Side-chain swaps in a nanobody against a xylanase inhibitor domain protein

The starting design is a nanobody whose CDR3 lies along a target strand, making backbone hydrogen bonds with target T100, S102 and Y104. Its CDR2 meets the target loop around H74, while framework aromatics cover target P38, I41 and F46. The target is a xylanase inhibitor N-terminal domain-containing protein from the BOP clade of grasses. All structures and outcomes here are computed, and none has been tested by experiment.

Target sequence: MESKLQIISAFLLLFCLCRRGEALCSLSDLVVTQTTVPGQIADEPFYHVTVENRCICTQTDVKLSCAGFDSPMHVDPSIIRRDGDLCTLNDGGPVTNDRTVSFYYAGKTRVSFAPVSSTISCS

Starting nanobody: QVQLQESGGGSVQAGGSLKLSCAASGRTISTYIIGWFRQAPGQDREFVATIDWDGRTYYADSVKGRFTISRDNAKNTGYLQMNSLKPEDTAVYYCAAFYSGPVTPGEELFYWGQGTQVTVSS

Predicted starting complex, target first:
């Protein structure tokens, strides 16, 4: 009786921990890094942005906050495209485990790119 | 690995012209943004021009109408035609290549050349 209960409890704990691991794979696993590139464009600082997915699950339809994003240097809209204060990364395409998307922009102020939403696929 | 080598620098009198080249080796840079930057002694590195993979250009206000950036992807080379040169254009000119898009593992995102001196005398 107790040995079967202990086995069932351990099995349930392992199951819950696996489910918690999947539930903890989240938007916060998208890591945005932004650095200044030497030089300025149109007297505006020049920035390099990377977005890395540190989750083992794929994230798609990634949206970043990007209020104030207005680069005088062209930025390819298939890589990052603004719609109001939200930007679509990689045309909504997948960012798989440990992969990164890179882009560059110029701007008077540093844009606070932050993940807002994504679709997480753990299949 | 991309390696960038600038050439075409030298000394010229004000009003003269020079054409800089930036030859890339190691891999094709047709999907990279090519940029030119310059640095005078004691100054920060200054943006000059960029040209993207589609040929769209962008120039610093100080060089618009005088400088023309171009690229020849078949030769894996970028160019900077500099006309109507002024003494304030005197600097070391650096070529750069910037990768934009989904990153392939092991791909370097950013390359600088070693620089070529341009001196414009009055």
């Amino acid at each position: 009786m107790e040995s079967k209960l202990q086995i069932i409890s351990a099995f349930l704990l392992l199951f819950c921990l696996c489910r918690r691991g999947e539930a903890l794979c989240s938007l916060s696993d998208l890591v945005v890094t932004q650095t200044t590139v030497p030089g300025q464009i149109a007297d505006e600082p020049f920035y390099h942005v990377t977005v890395e997915n540190r989750c083992i699950c794929t994230q798609t339809d990634v949206k970043l906050s990007c209020a104030g994003f207005d680069s005088p240097m062209h930025v390819d809209p298939s890589i990052i495209r603004r719609d109001g204060d939200l930007c679509t990364l990689n045309d909504g395409g997948p960012v798989t485990n440990d992969r990164t998307v890179s882009f560059y922009y110029a701007g008077k102020t540093r844009v606070s790119f932050a993940p807002v939403s994504s679709t997480i696929s753990c299949s | 690995q991309v390696q960038l080598q600038e050439s075409g620098g030298g000394s010229v009198q004000a009003g003269g012209s020079l054409k800089l080249s930036c030859a890339a080796s190691g891999r094709t840079i047709s999907t990279y943004i090519i940029g030119w930057f310059r640095q005078a002694p004691g100054q920060d590195r200054e943006f000059v021009a960029t040209i993207d993979w589609d040929g769209r250009t962008y120039y610093a206000d100080s060089v618009k109408g005088r400088f023309t950036i171009s690229r020849d992807n078949a030769k894996n080379t970028g160019y900077l035609q500099m006309n109507s040169l002024k003494p304030e254009d005197t600097a070391v000119y650096y070529c750069a290549a910037f990768y934009s898009g989904p990153v392939t593992p092991g791909e370097e995102l950013f390359y600088w050349g070693q620089g070529t001196q341009v001196t414009v005398s009055s």

Residues are numbered sequentially along each chain, not by an antibody scheme. Every swap is in the binder, and each variant is compared with the parent, the best design so far.

What does L109->V do in CDR3, where the leucine rests on target H48 and its backbone hydrogen-bonds to target Y104?

Result: The variant scores level with the parent, which stays. Valine keeps the backbone bond but loses the histidine contact, suggesting that this packing adds little.

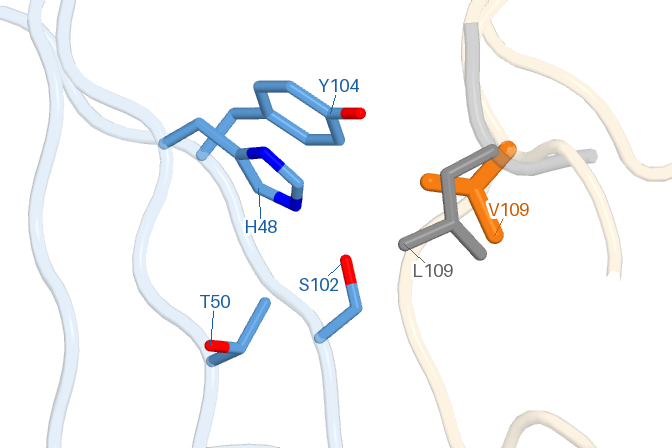
L109->V near target H48, S102 and Y104, with the old side chain gray, the new one orange and target residues blue. Throughout, dashed lines are the polar contacts of just the one model drawn; the discussion ignores those that don't recur across predictions.

How does G101->R fare, given that this CDR3 glycine pairs backbone to backbone with target S102?

Result: It comes out far behind in the prediction, with no reliable placement on the target. A long, charged side chain probably cannot fit where the backbones meet.

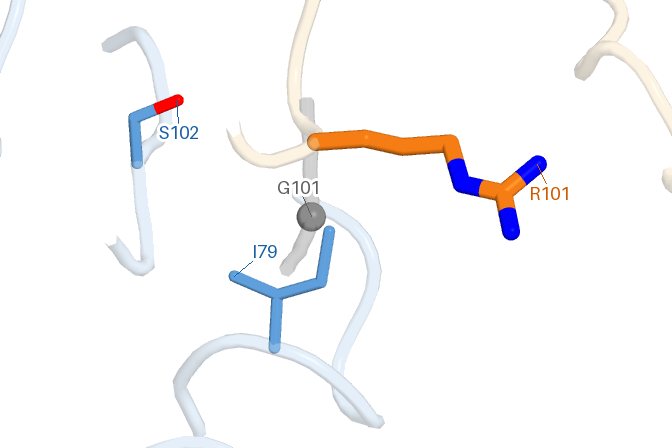
G101->R with target I79 and S102.

In CDR2, Y58 lies against target I41, A42, P72 and M73. What follows from Y58->R?

Result: The variant scores far below the parent. Arginine forms a salt bridge with target E44 but retains only P72 of the old partners, and contacts shift along CDR3. The charge pair apparently cannot replace a broad ring on this largely nonpolar patch.

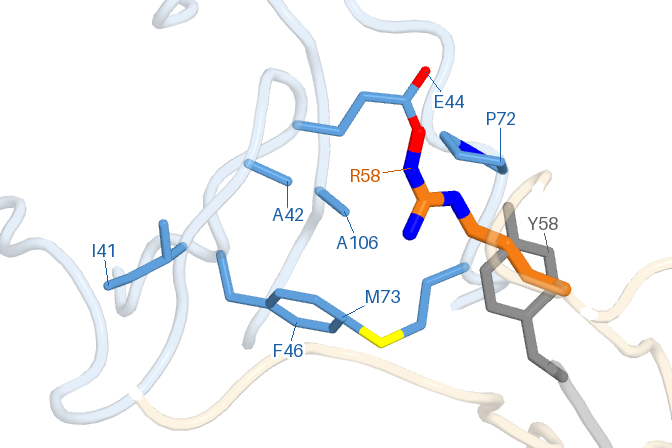
Y58->R with target I41, A42, E44, P72 and M73.

What about Y58->V, which offers the same patch a small hydrophobic side chain?

Result: This too falls far behind. Valine touches only target H74, and binder W53 and R56 lose their hydrogen bonds to target D76 and H74. Greasiness alone seems insufficient without the ring's reach.

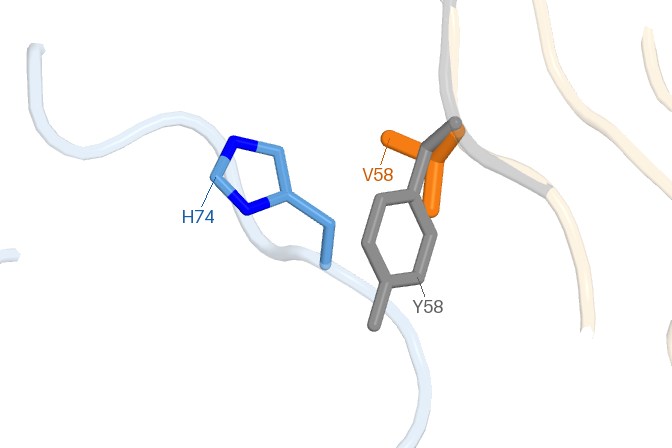
Y58->V with target H74, the old binder laid onto the new pose.

Binder P105, in CDR3, sits against target R99. How does P105->L compare?

Result: The prediction is essentially a tie, and proline stays. Leucine contacts target E52 and D98 and makes a backbone hydrogen bond with the latter, perhaps just trading one modest contact for another.

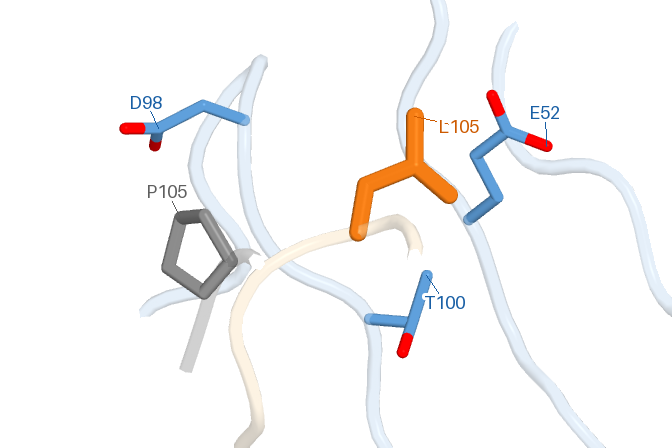
P105->L with target E52, D98 and T100, the old binder laid onto the new pose.

Binder G101 pairs with the backbone of target S102, while binder V103 pairs with and leans on target T100. What happens with G101->W plus V103->Y?

Result: The pair scores far below the parent and finds no dependable pose. The rings may crowd the strand pairing, though their effects cannot be separated.

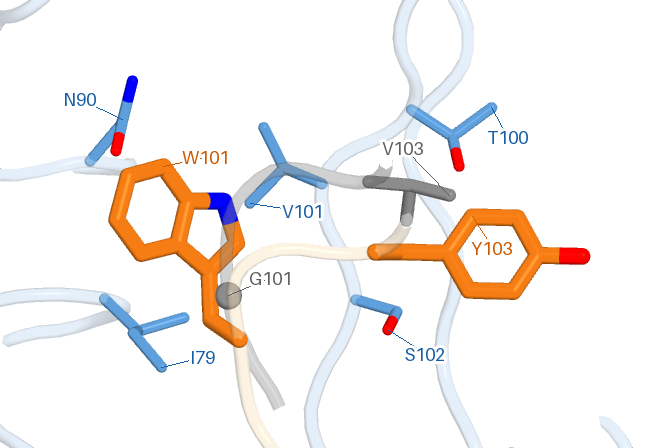
G101->W and V103->Y with target I79, T100, V101 and S102.

Late in CDR3, F110 presses on target V37. What does F110->A do?

Result: It comes out ahead in the prediction and becomes the parent. Alanine only grazes target Y104, but binder F37 gains target P38, and binder F47 and T50 reach target F46. A few contacts go, including binder F47 with target I41. Removing the ring plausibly lets the framework settle more snugly.

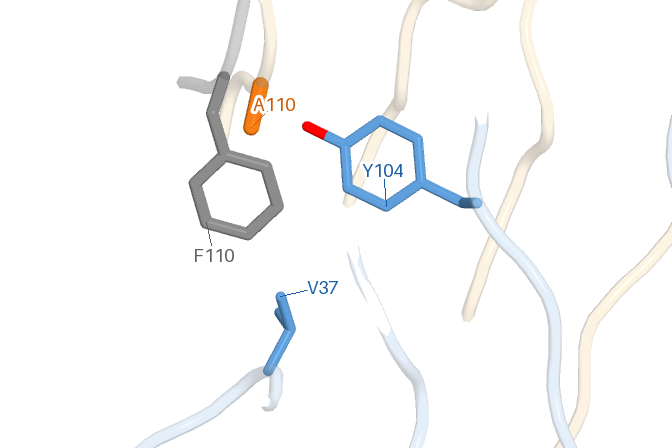
F110->A with target V37 and Y104.

Binder P102 just brushes target N90, T100 and V101, while binder V103 hydrogen-bonds through its backbone to target R99 and T100 and rests on the latter. How do P102->F and V103->A fare together?

Result: They score on a par with the parent and are not kept. Phenylalanine lies against target N90, R99 and V101, while alanine retains only the backbone pairing with target T100. Gains and losses may cancel.

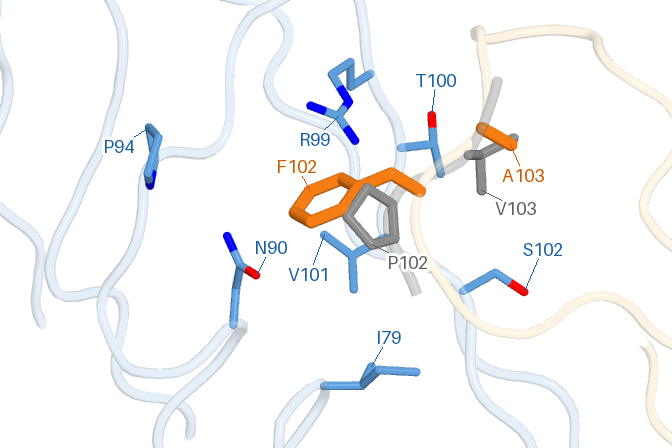
P102->F and V103->A with target N90, R99, T100 and V101.

In CDR3, Y99 skims target S102 and Y104, and S100 sits on target F103. What comes of Y99->K with S100->P?

Result: The variant drops far behind, with no trustworthy pose. Proline restricts the backbone and removes its hydrogen-bond donor, which could disturb the neighboring strand pairing, but the lysine may also contribute.

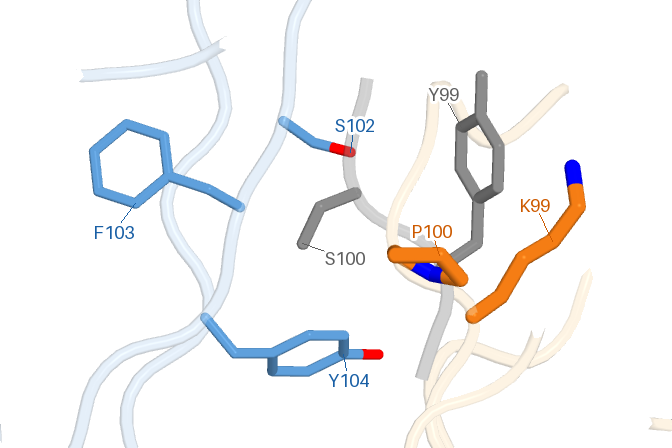
Y99->K and S100->P with target S102, F103 and Y104.

What does G101->L do, placing an uncharged aliphatic side chain at the backbone pairing with target S102?

Result: It scores far below the parent, and the complex cannot be placed with confidence. Since leucine fares like arginine, bulk is a likelier problem than charge.

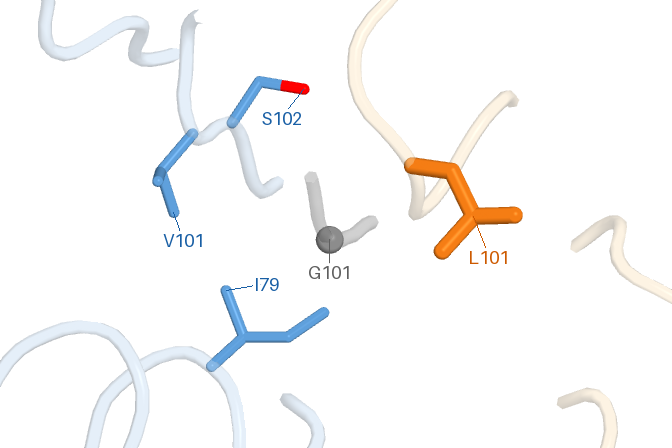
G101->L with target I79, V101 and S102.

Binder Y59, in CDR2, has no consistent target contact, and binder S100 rests on target F103. How do Y59->T and S100->A compare?

Result: Together they come out far behind in the prediction. Alanine still meets target F103 and threonine stays clear of the target, yet binder F37 and R45 lose target P38. Contacts at the swapped positions do not explain the drop, and neither swap is tested alone.

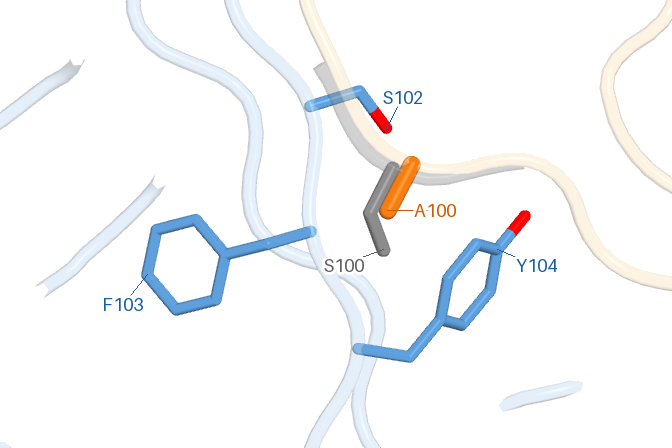
S100->A with target S102, F103 and Y104.

What follows when G101->Y puts an aromatic ring where the binder pairs with target S102?

Result: The variant scores far below the parent. Tyrosine reaches target I79, but the backbone pairing disappears and the pose shifts, costing contacts with target P38, H74 and G107. The ring seems to fit only by displacing the binder.

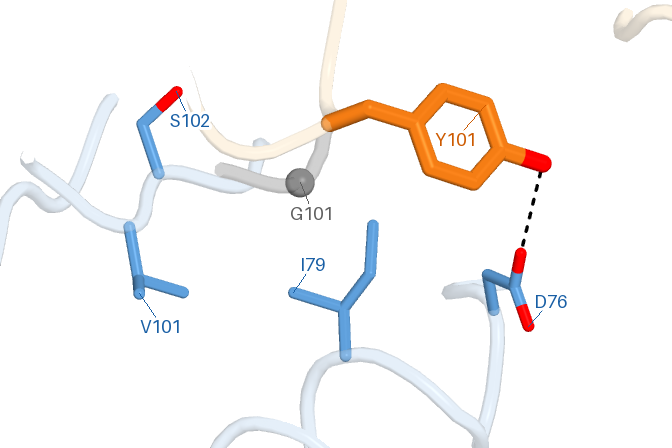
G101->Y with target D76, I79, V101 and S102.

In CDR3, T104 has only a glancing contact with target R99, and L109 now rests on target S102. What do T104->S and L109->V do together?

Result: The pair scores above the parent, and both swaps are carried forward. Serine makes no lasting contact, valine's backbone hydrogen-bonds to target Y104, and binder P102 gains target N90. Smaller side chains may help the loop seat itself. Neither swap can claim the credit, as valine alone was neutral in an earlier parent.

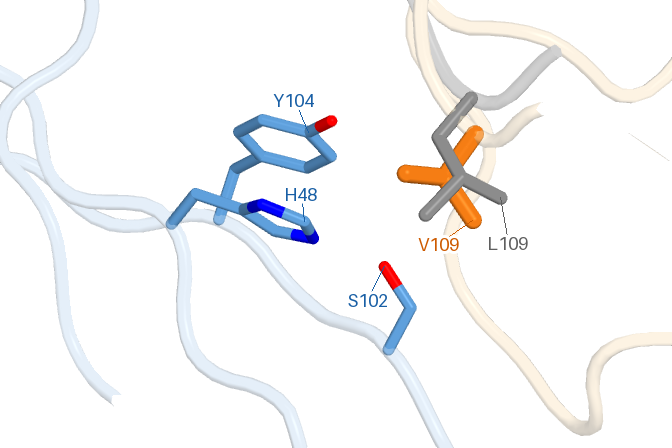
L109->V with target H48, S102 and Y104.

Binder Y99 lightly touches target S102 and Y104, and binder G101 pairs with target S102. How does Y99->V with G101->S fare?

Result: It falls far behind. Both positions keep those contacts, but binder S100 loses target F103 and binder P102 loses target N90. Even serine may be too large in place of glycine, although the valine could share the blame.

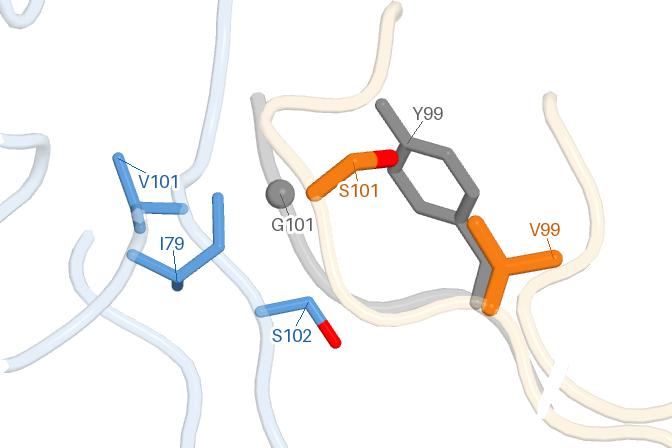
Y99->V and G101->S with target I79, V101 and S102.

In CDR2, D54 makes no regular contact with the target. What does D54->S do?

Result: The variant comes out ahead in the prediction and takes over as parent. Serine also stays off the target, so the effect looks indirect. Binder I33 gains target F46 and H74, and binder T50 hydrogen-bonds to that histidine, while binder R56, Y58 and P102 each shed a contact. Removing the charge may let CDR2 resettle.

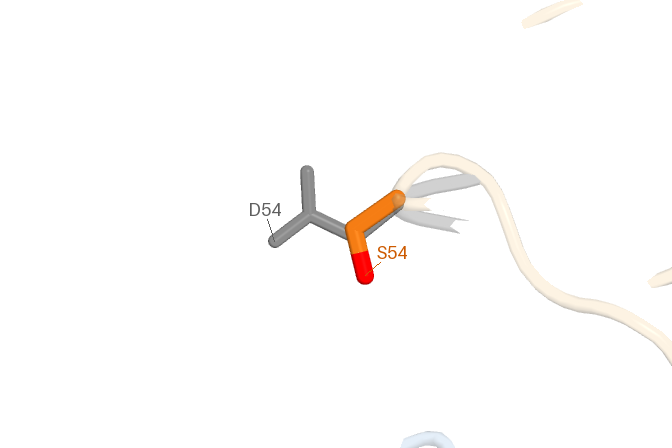
D54->S, with the old binder laid onto the new pose and no target residue close enough to draw.

Binder S104 only skirts target D98 and R99. How does S104->L compare?

Result: It scores about even with the parent, so serine stays. Leucine merely grazes target R99, suggesting that the extra bulk finds little to cover.

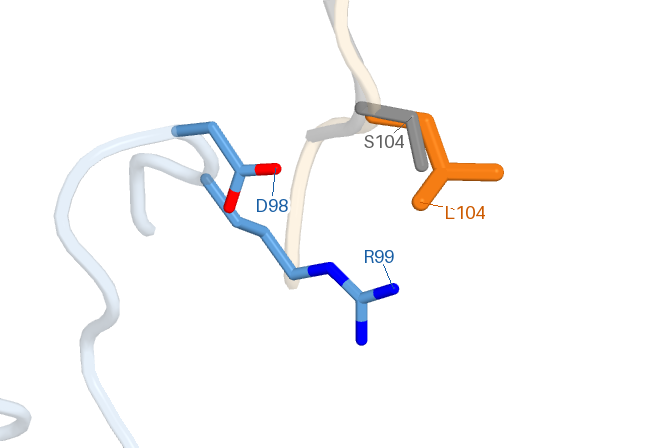
S104->L with target D98 and R99.

Binder Y99 brushes target S102 and Y104, and binder P102 now sits on target R99. What comes of Y99->F with P102->Y?

Result: The prediction shows no clear change, and the parent stays. Phenylalanine keeps the same faint contacts. Tyrosine spreads over target N90, V95 and R99 through V101 and hydrogen-bonds to target P94 and T96. Why these additions bring no net gain is unclear.

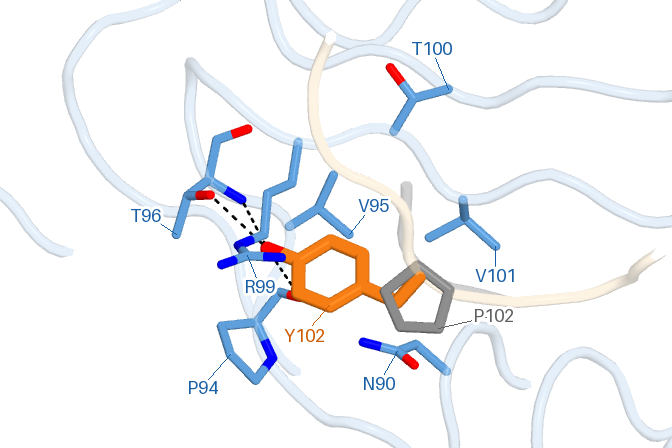
P102->Y with target N90, P94, V95, T96, R99, T100 and V101.

The best design overall carries D54->S, T104->S, L109->V and F110->A. It scores far above the starting design, and its interface is predicted with confidence.

Final nanobody: QVQLQESGGGSVQAGGSLKLSCAASGRTISTYIIGWFRQAPGQDREFVATIDWSGRTYYADSVKGRFTISRDNAKNTGYLQMNSLKPEDTAVYYCAAFYSGPVSPGEEVAYWGQGTQVTVSS

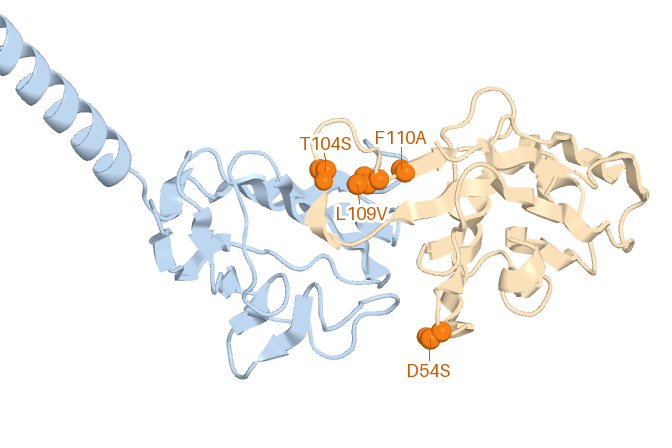
The final complex, with the target pale blue, the binder pale orange and side chains that differ from the start as orange spheres.

The predictions favor a binder that pairs its backbone with the target strand, through G101 to target S102 and V103 to target T100. Glycine is preferred at binder position 101, since every variant replacing it falls far behind. Binder S100 adds a hydrogen bond to the backbone of target Y104, and variants lacking this serine also fare poorly, though each carries another swap.

In the final model, binder aromatics F37, F47, F98 and W112 cover the hydrophobic surface around target V37, P38 and F46. Target H74 takes hydrogen bonds from binder T50 and D52, with I33 and W53 packed alongside. Binder Y58 spans target P45, M73, A106 and G107, and its ring is favored over arginine or valine.

Elsewhere the predictions lean toward smaller side chains: alanine at binder position 110, serine at 54, and serine at 104 together with valine at 109. Variants with larger residues at binder 102, 104 or 105 are tolerated without gain. Above all, the predictions argue against crowding the strand pairing or giving up the broad ring at binder position 58.